# Designing a minibinder against an AraC/XylS-type helix-turn-helix domain

The target was a protein from Chitinophagaceae containing an AraC/XylS-type helix-turn-helix domain, a fold known for binding DNA. The site lay toward the start of its sequence, across neighbouring helices and adjoining loops.

Target sequence: MTNHNHYTLYVLQAVELVKQQIETDPFKHRMCKELLELITPVNRKILEKAFKELYGYRIKAYQVKQRLAFSKNYLQEGMPVKRVAAKCYYRSQSAYCTAFKKEFGLTPTEWIRIIIQRTPPMLN

Starting binder, a 64-residue minibinder: MEELKEKIVFKLQRRKIMIMQATHDEFGNDEEYKEIYDKAQEATLEFYDSLIKEVKEIFKELSQ

Co-folded model of the target and the binder:
Amino acid sequence: MTNHNHYTLYVLQAVELVKQQIETDPFKHRMCKELLELITPVNRKILEKAFKELYGYRIKAYQVKQRLAFSKNYLQEGMPVKRVAAKCYYRSQSAYCTAFKKEFGLTPTEWIRIIIQRTPPMLN
Amino acid sequence: MEELKEKIVFKLQRRKIMIMQATHDEFGNDEEYKEIYDKAQEATLEFYDSLIKEVKEIFKELSQ
Repeated sequence: MTNHNHYTLYVLQAVELVKQQIETDPFKHRMCKELLELITPVNRKILEKAFKELYGYRIKAYQVKQRLAFSKNYLQEGMPVKRVAAKCYYRSQSAYCTAFKKEFGLTPTEWIRIIIQRTPPMLN
Repeated sequence: MEELKEKIVFKLQRRKIMIMQATHDEFGNDEEYKEIYDKAQEATLEFYDSLIKEVKEIFKELSQ
């Protein structure tokens, strides 16, 4: 909360809108640059600084984090891991699996195996 | 019509930010105008946040 004294209200509003947009649909914009250009005339350097200070992540890093979290839904629906990797804008399944393991501690395949074993058969 | 609601809310949020930035650019660095600036920023926030709430309520009623 003390960090709010460093930023004007309109910067705080813009930062919150960026965060909300990423949380709502982290795949809508391939590059966070596209999102930032649409949201506000607020200078990108100011937005990046404020976002990092308030939330602890660079904006792109937060977008990646949210994509990995949302990708669990595609995996749970049975989408092939290779296709999920492409949907998250990774060059390869290997790159996606590495990032997923870094974020969640296990690979997408390991995660799917656990979910299938523990999920009741109610998807009929 | 969740997508339509999200588009409208986004445009209102962006317009709110644009107006607040414009007011800041005009008066935000002038201590003589500090009280007017503070009241203008508060009024803009209240106006747009209330309008956004109304938009969300209308869409909620239409989805029932």

All structures and outcomes here were computed: each verdict came from a prediction of the interface, with no laboratory measurement.

The starting binder made most of its contacts through its first helix. Its Phe10 rested against target Leu17, Gln21, Leu38 and Ile39, while farther along, its Met20 and His24 met the target around Tyr10. Every swap below was in the binder, and each mutant was built from and compared with the best design so far, initially this starting binder.

## The face of the first helix

Mutant 1 combined p.Gln13Glu, p.Arg14Tyr and p.Met20Gln, and scored far below the starting binder. Binder Gln13 had touched target Leu17, Arg14 had hydrogen-bonded to the backbone of target Leu38, and Met20 had covered target Leu9, Tyr10 and Gln13. The mutant could not be placed reliably on the target. Added charge and polarity beside leucines may have been costly, but the swaps could not be judged separately.

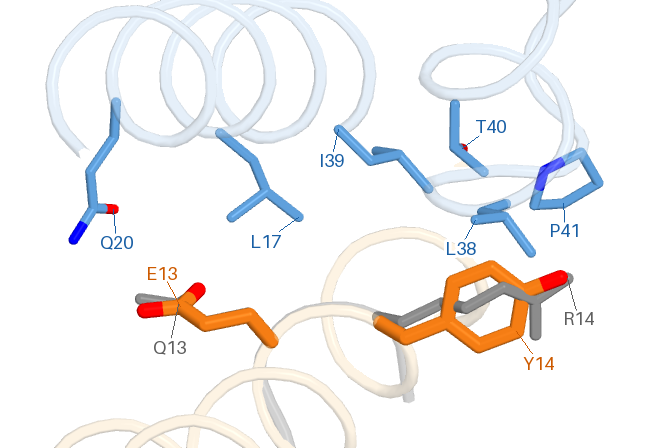
The p.Arg14Tyr and p.Gln13Glu swaps overlaid on the earlier pose near target Leu17 and Leu38 to Pro41, with old side chains gray, new ones orange and target residues blue. These views use one predicted model apiece and draw its polar contacts as dashes; a bond that most other predictions lack is treated as absent in the text.

Mutant 2, p.His24Thr, brought a large predicted loss. Binder His24 had lain against target Thr8 and Tyr10, and with threonine no dependable binding arrangement emerged. A short, branched side chain probably could not replace the reach and flat face of the histidine ring.

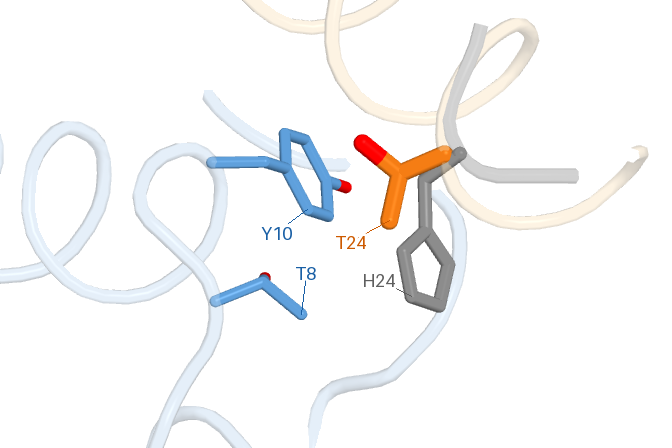
The p.His24Thr swap beside target Thr8 and Tyr10.

With p.Phe10Arg, p.Ile17Asn and p.Gln21Leu, mutant 3 had sharply reduced predicted binding. Besides losing the Phe10 ring, the binder lost Ile17, which had touched target Gln13, Ala14 and Leu17, and Gln21, which had touched target Tyr10 and Pro41. Its placement became uncertain, plausibly because polar groups now faced a largely nonpolar surface.

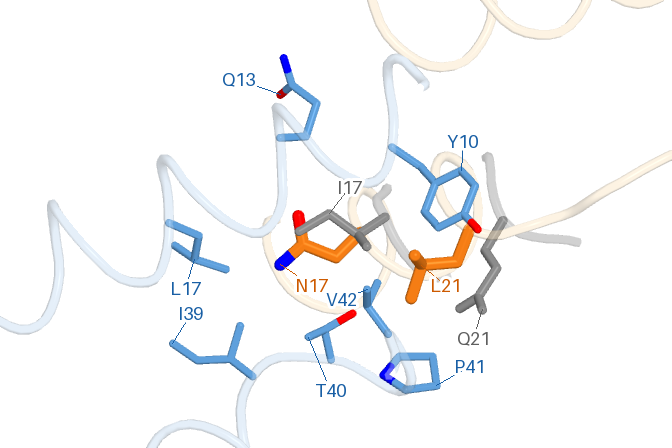
The p.Ile17Asn and p.Gln21Leu swaps overlaid on the earlier pose near target Tyr10, Leu17 and Pro41.

## The surface around target Ile39

Mutant 4 carried p.Phe10Tyr, p.Gln13Tyr and p.Asp25Glu, and scored above the starting binder. Binder Tyr10 still met target Leu38 and Ile39, traded target Leu17 and Gln21 for Leu35, and hydrogen-bonded to target His29. Binder Tyr13 spanned target Leu17 and Ile39, while position 25 stayed without a lasting contact.

Elsewhere, binder Glu6 formed a salt bridge with target Lys28, although binder Ile17 let go of target Gln13 and Leu17. Tyrosine can cover nonpolar surface while offering a hydroxyl at its edge, which may explain the result, though no swap was isolated. All three were carried forward.

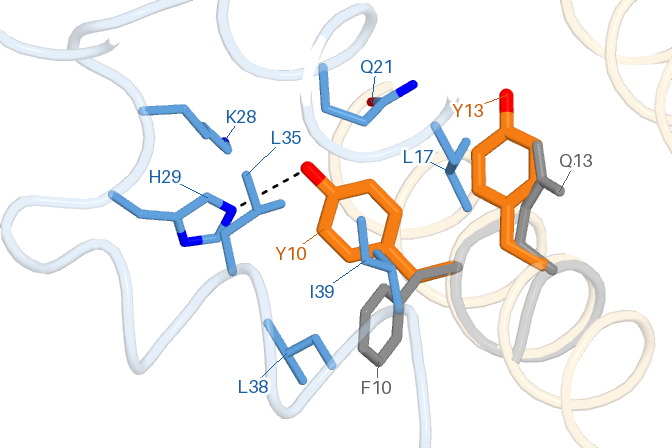
The p.Phe10Tyr and p.Gln13Tyr swaps near target Leu17, His29, Leu38 and Ile39, with the old binder overlaid on the new pose.

Mutant 5, made of p.Tyr10Gln, p.His24Tyr and p.Gln41Met, showed a large predicted loss. Binder Gln10 still touched target Leu38 and Ile39 but lacked the His29 hydrogen bond and Leu35 contact. Binder Tyr24 kept the histidine's partners, whereas Met41, in the second helix, only grazed target Leu9, against which Gln41 had rested. Losing the ring at position 10 was a likely contributor.

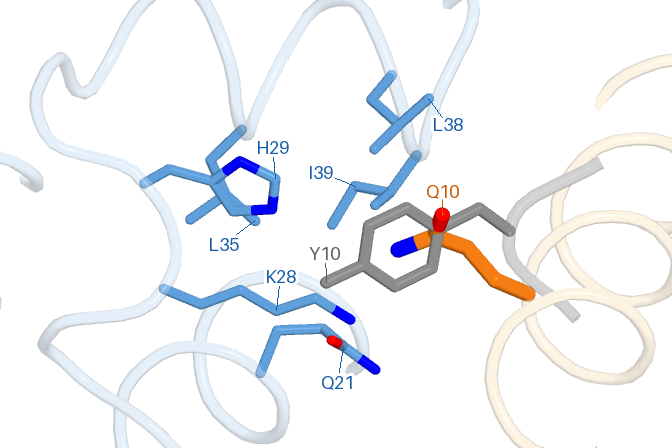
The p.Tyr10Gln swap near target His29, Leu35, Leu38 and Ile39.

Predicted binding fell steeply in mutant 6, p.Arg14Gln. Binder Arg14 had stretched across target Ile39, Thr40 and Pro41, hydrogen-bonded to the backbone of target Glu37, and shared a backbone-to-backbone hydrogen bond with target Ile39. Glutamine left the complex poorly defined, perhaps because it was too small to cover this stretch.

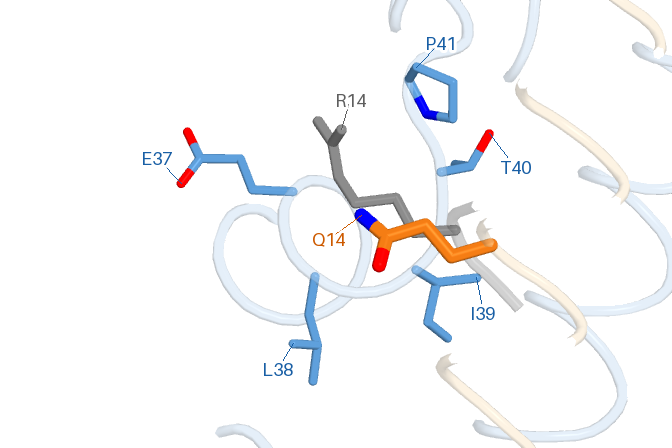
The p.Arg14Gln swap beside target Glu37 to Pro41.

Mutant 7, p.Arg14Tyr, gave a predicted gain. Binder Tyr14 kept the packing over target Ile39, Thr40 and Pro41 and the backbone bond with Ile39, but gave up the bond to Glu37. Neither that bond nor a positive charge was therefore required. The contacts alone did not explain the gain, though a rigid ring may have covered the loop better than a flexible chain.

This became the best design so far. The same swap had appeared in mutant 1, a reminder that a combination says little about each member.

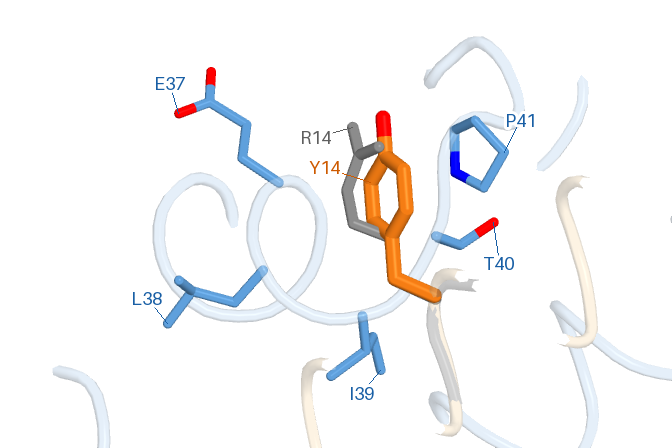
The p.Arg14Tyr swap beside target Glu37 to Pro41.

## Both ends of the first helix's footprint

Mutant 8 introduced p.Tyr10Phe, p.Met20Phe and p.His24Phe, and scored far below the best design so far. No trustworthy arrangement was found. Binder position 10 lost the hydroxyl suited to target His29, while the new rings at 20 and 24 may have fitted poorly around target Tyr10.

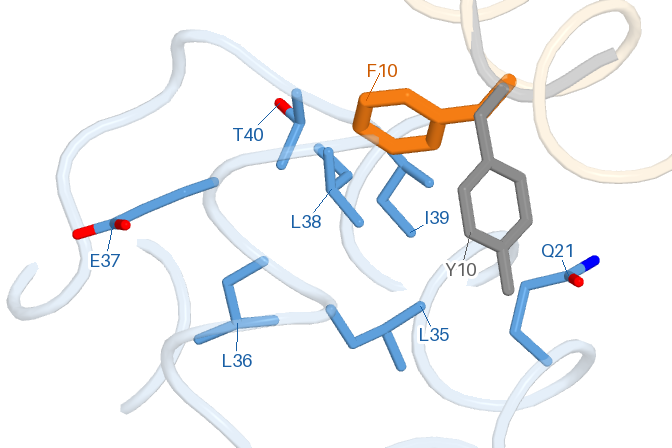
The p.Tyr10Phe swap overlaid on the earlier pose near target Leu35, Leu38 and Ile39.

For mutant 9, p.Gln21Met, the result was a large predicted loss. Binder Gln21 had leaned on target Tyr10, and methionine left the binder without a well-defined position. Since the side chains are similar in size, the polar tip may have mattered, although the glutamine had shown no hydrogen bond to the target.

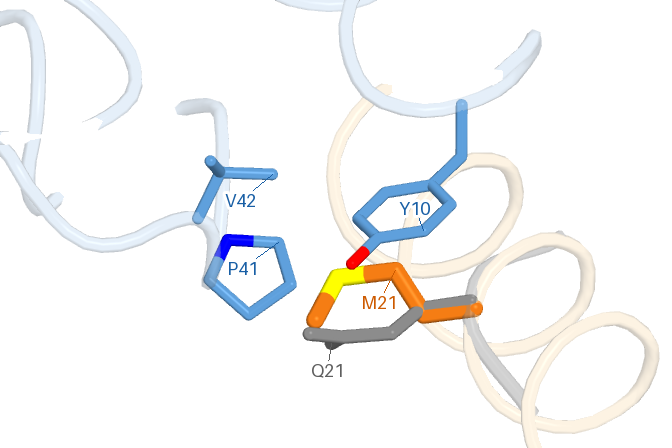
The p.Gln21Met swap overlaid on the earlier pose near target Tyr10, Pro41 and Val42.

Mutant 10 joined p.Glu6Asp, p.Tyr10Asn and p.Leu45Asn, and predicted binding was greatly reduced. Binder Asp6 kept the salt bridge with target Lys28, and Asn45 hydrogen-bonded to target Gln13 where leucine had packed. Binder Asn10, however, reached only target Ile39, which in turn lost its contact with binder Tyr13 and its backbone bond with binder Tyr14. Shrinking position 10 may have loosened the whole cluster.

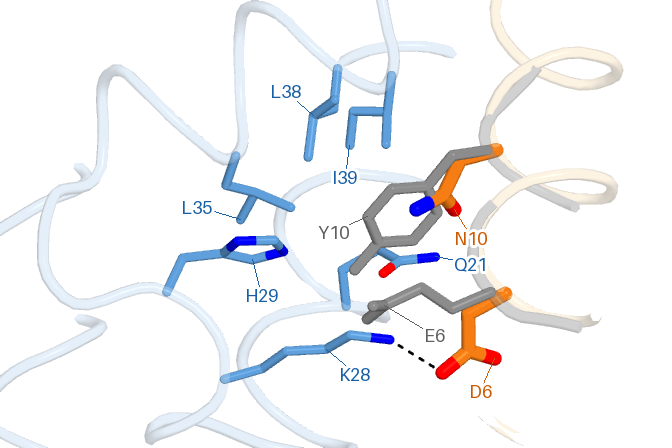
The p.Tyr10Asn and p.Glu6Asp swaps near target Lys28, His29 and Ile39.

Mutant 11, p.Tyr13Leu, scored far below the best design so far. Binder Leu13 touched target Leu17 but no longer reached Ile39. Binder Tyr10 also lost target Leu35, and Tyr14 lost its backbone bond. Being nonpolar was apparently insufficient: the longer tyrosine seemed to bridge the patch and steady its neighbours.

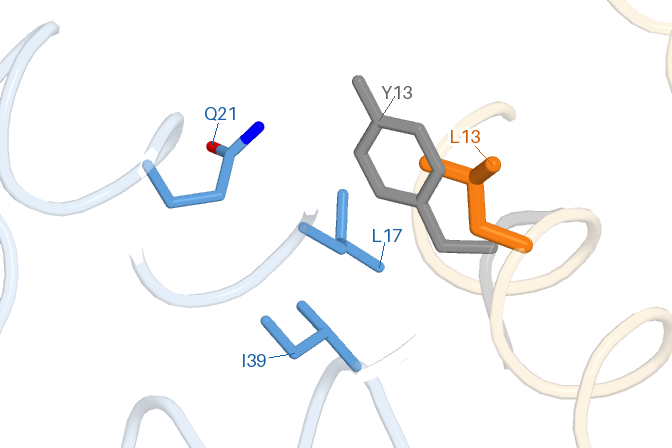
The p.Tyr13Leu swap near target Leu17, Gln21 and Ile39.

A large predicted loss followed p.Tyr10Phe, p.Tyr13Glu and p.Met20Leu in mutant 12. The prediction did not settle on a complex. Binder position 10 had lost its hydroxyl, position 20 was shorter, and position 13 offered a carboxylate to target Leu17 and Ile39, which could not compensate its charge. Any of these could have contributed.

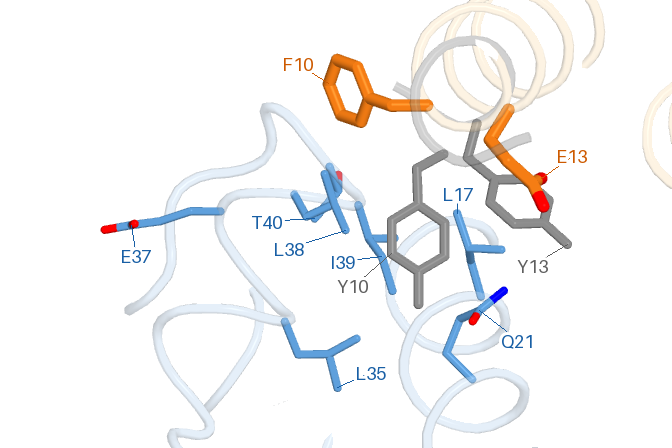
The p.Tyr10Phe and p.Tyr13Glu swaps near target Leu17, Leu38 and Ile39.

## The loop at target Pro41

Mutant 13, with p.Glu6Asp, p.Tyr14Glu and p.Gln21Tyr, had much weaker predicted binding. Its position on the target was uncertain. Binder Asp6 had maintained the salt bridge in mutant 10, so suspicion fell more on the acid replacing the ring over target Ile39 to Pro41, or on the added bulk beside target Tyr10.

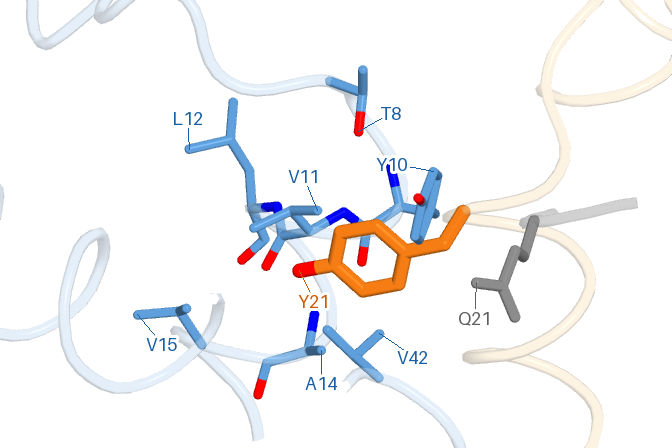
The p.Gln21Tyr swap overlaid on the earlier pose near target Tyr10, Ala14 and Val42.

Mutant 14, p.Tyr14Thr, produced a large predicted loss. Without the ring over target Ile39, Thr40 and Pro41, no reliable complex emerged. Together with the glutamine and arginine results, this suggested that binder position 14 needed a large side chain with a flat end. Threonine's low helix propensity may have added to the cost.

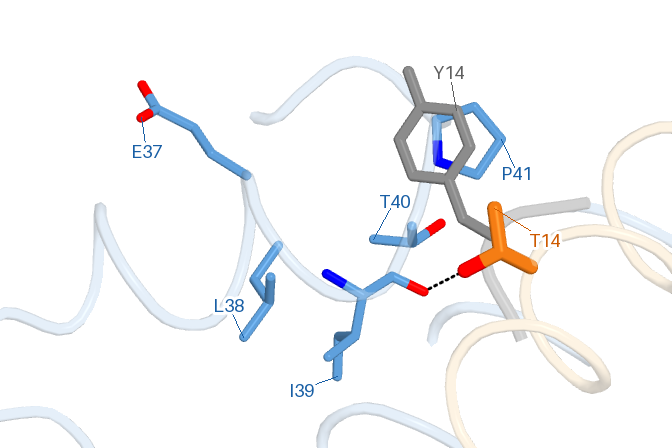
The p.Tyr14Thr swap beside target Glu37 to Pro41.

Mutant 15 combined p.Glu6Asp, p.Gln21Arg and p.Thr23Ile, and predicted binding was improved. Binder Arg21 kept the contact with target Tyr10, extended to Pro41 and hydrogen-bonded to that proline's backbone. Binder Asp6 preserved the salt bridge, and position 23 made no persistent contact before or after. Binder Tyr10 exchanged target Leu35 for Lys28.

Arginine's long stem and hydrogen-donating tip suit a ring next to an exposed carbonyl, making it a plausible but unproven source of the gain. All three swaps entered the best design so far.

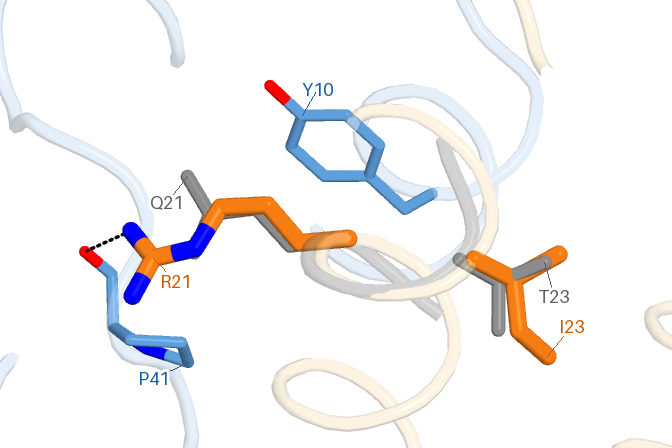
The p.Gln21Arg and p.Thr23Ile swaps, with target Tyr10 and Pro41.

## The target's first helix and its surroundings

Mutant 16 carried p.Met18Leu, p.Gln41Phe and p.Leu45Tyr, and scored below the best design so far. Binder Leu18 sat more firmly on target Pro41, Phe41 touched target Gln13 as well as Leu9, and Tyr45 stayed on target Gln13. Binder Tyr37 also gained target Leu9, but Met20 lost it, and Arg21 lost its hydrogen bond. Extra bulk in the second helix may have disturbed the first.

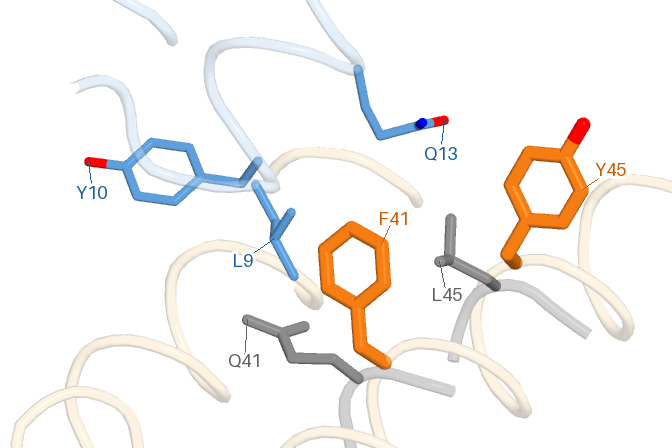
The p.Gln41Phe and p.Leu45Tyr swaps near target Leu9, Tyr10 and Gln13.

In mutant 17, p.Tyr10Phe, p.Tyr13Met and p.Ile17Met led to a large predicted loss. The binder shifted. Its Phe10 left target Lys28, His29, Leu38 and Ile39 for Leu17, Gln21, Cys32 and Glu34. Its Met13 lacked the tyrosine's Ile39 contact and hydrogen bond to target Gln21, and Met17 moved off target Thr40 and Pro41 toward the target's first helix. The salt bridge and the Tyr14 backbone bond also vanished. The missing hydroxyls may have helped fix the binder's alignment.

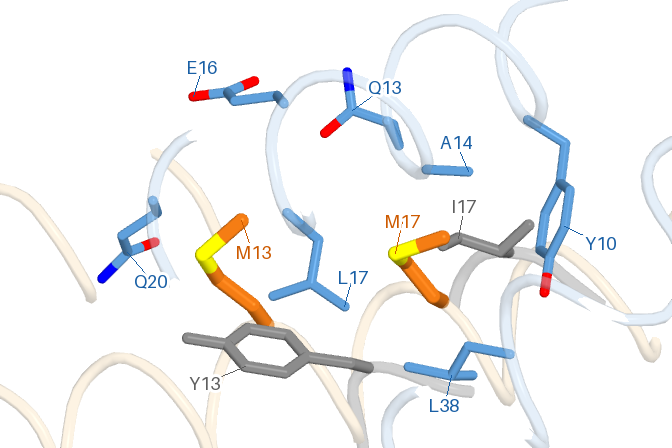
The p.Ile17Met and p.Tyr13Met swaps near target Tyr10, Gln13, Leu17 and Leu38.

Mutant 18 scored far below the best design so far with p.Tyr14Met, p.His24Met and p.Gln41Phe. No convincing placement remained. Flexible chains had replaced the binder's rings over target Ile39 to Pro41 and over target Thr8 and Tyr10. These seemed likelier causes than Phe41, which had been compatible with a defined complex in mutant 16.

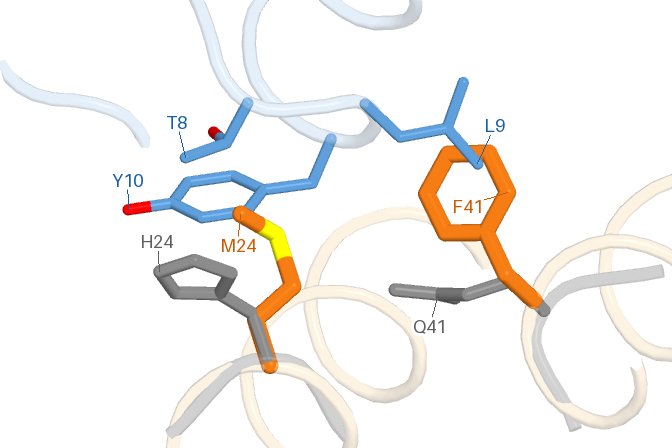
The p.His24Met and p.Gln41Phe swaps overlaid on the earlier pose near target Thr8, Leu9 and Tyr10.

Predicted binding was heavily reduced in mutant 19, which held p.Tyr13Leu, p.Met20Leu and p.Arg21Phe. Binder Leu20 kept the methionine's partners. Binder Phe21 still touched target Tyr10 and Pro41 but could not donate a hydrogen bond, and Leu13 lost target Ile39 and Gln21. The salt bridge to target Lys28 also disappeared. The loss agreed with mutant 11, where p.Tyr13Leu alone had been very costly.

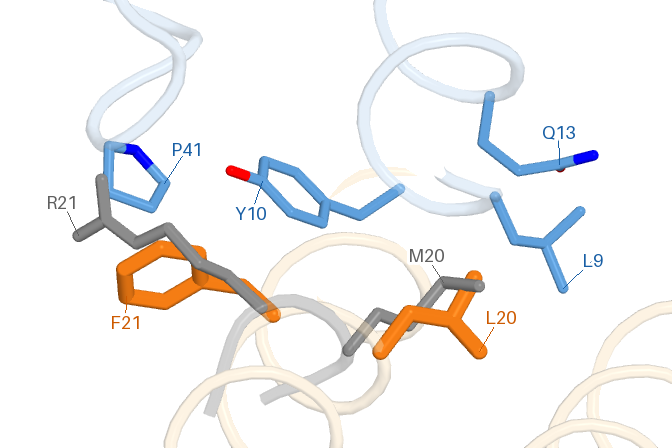
The p.Met20Leu and p.Arg21Phe swaps near target Leu9, Tyr10, Gln13 and Pro41.

## The interface as a whole

The best design overall was mutant 15, which scored far above the starting binder and had a confidently predicted interface. It carried p.Glu6Asp, p.Phe10Tyr, p.Gln13Tyr, p.Arg14Tyr, p.Gln21Arg, p.Thr23Ile and p.Asp25Glu.

Final sequence: MEELKDKIVYKLYYRKIMIMRAIHEEFGNDEEYKEIYDKAQEATLEFYDSLIKEVKEIFKELSQ

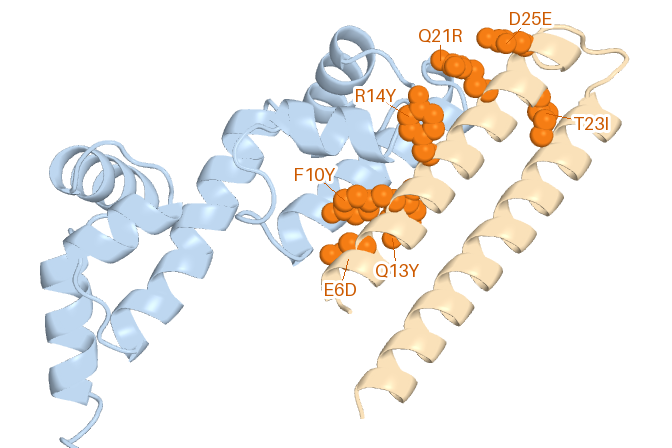
The whole final complex, with the target pale blue, the binder pale orange and side chains that differ from the start as orange spheres.

The predictions favored a cluster of binder tyrosines around target Ile39: Tyr10 reaching target His29, Tyr13 spanning to target Leu17 and bonding to Gln21, and Tyr14 covering the loop through target Pro41. Single swaps supported positions 13 and 14, whereas the evidence for position 10 came from combinations.

Around that cluster, the favored binder placed an acid at position 6 for target Lys28, isoleucine at 17 against target Ala14, Thr40 and Pro41, and methionine at 20 over target Leu9, Tyr10 and Gln13. Beside target Tyr10, the predictions preferred a long, polar-tipped side chain at 21 and histidine at 24. Binder Lys16 and Leu45 met target Gln13, and binder Gln41 met target Leu9.

The predictions most clearly disfavored leucine at binder position 13, glutamine or threonine at 14, methionine at 21 and threonine at 24. Less certainly, they also argued against acids facing the Ile39 patch, removing the ring or hydroxyl at position 10, and adding bulky aromatics to the second helix.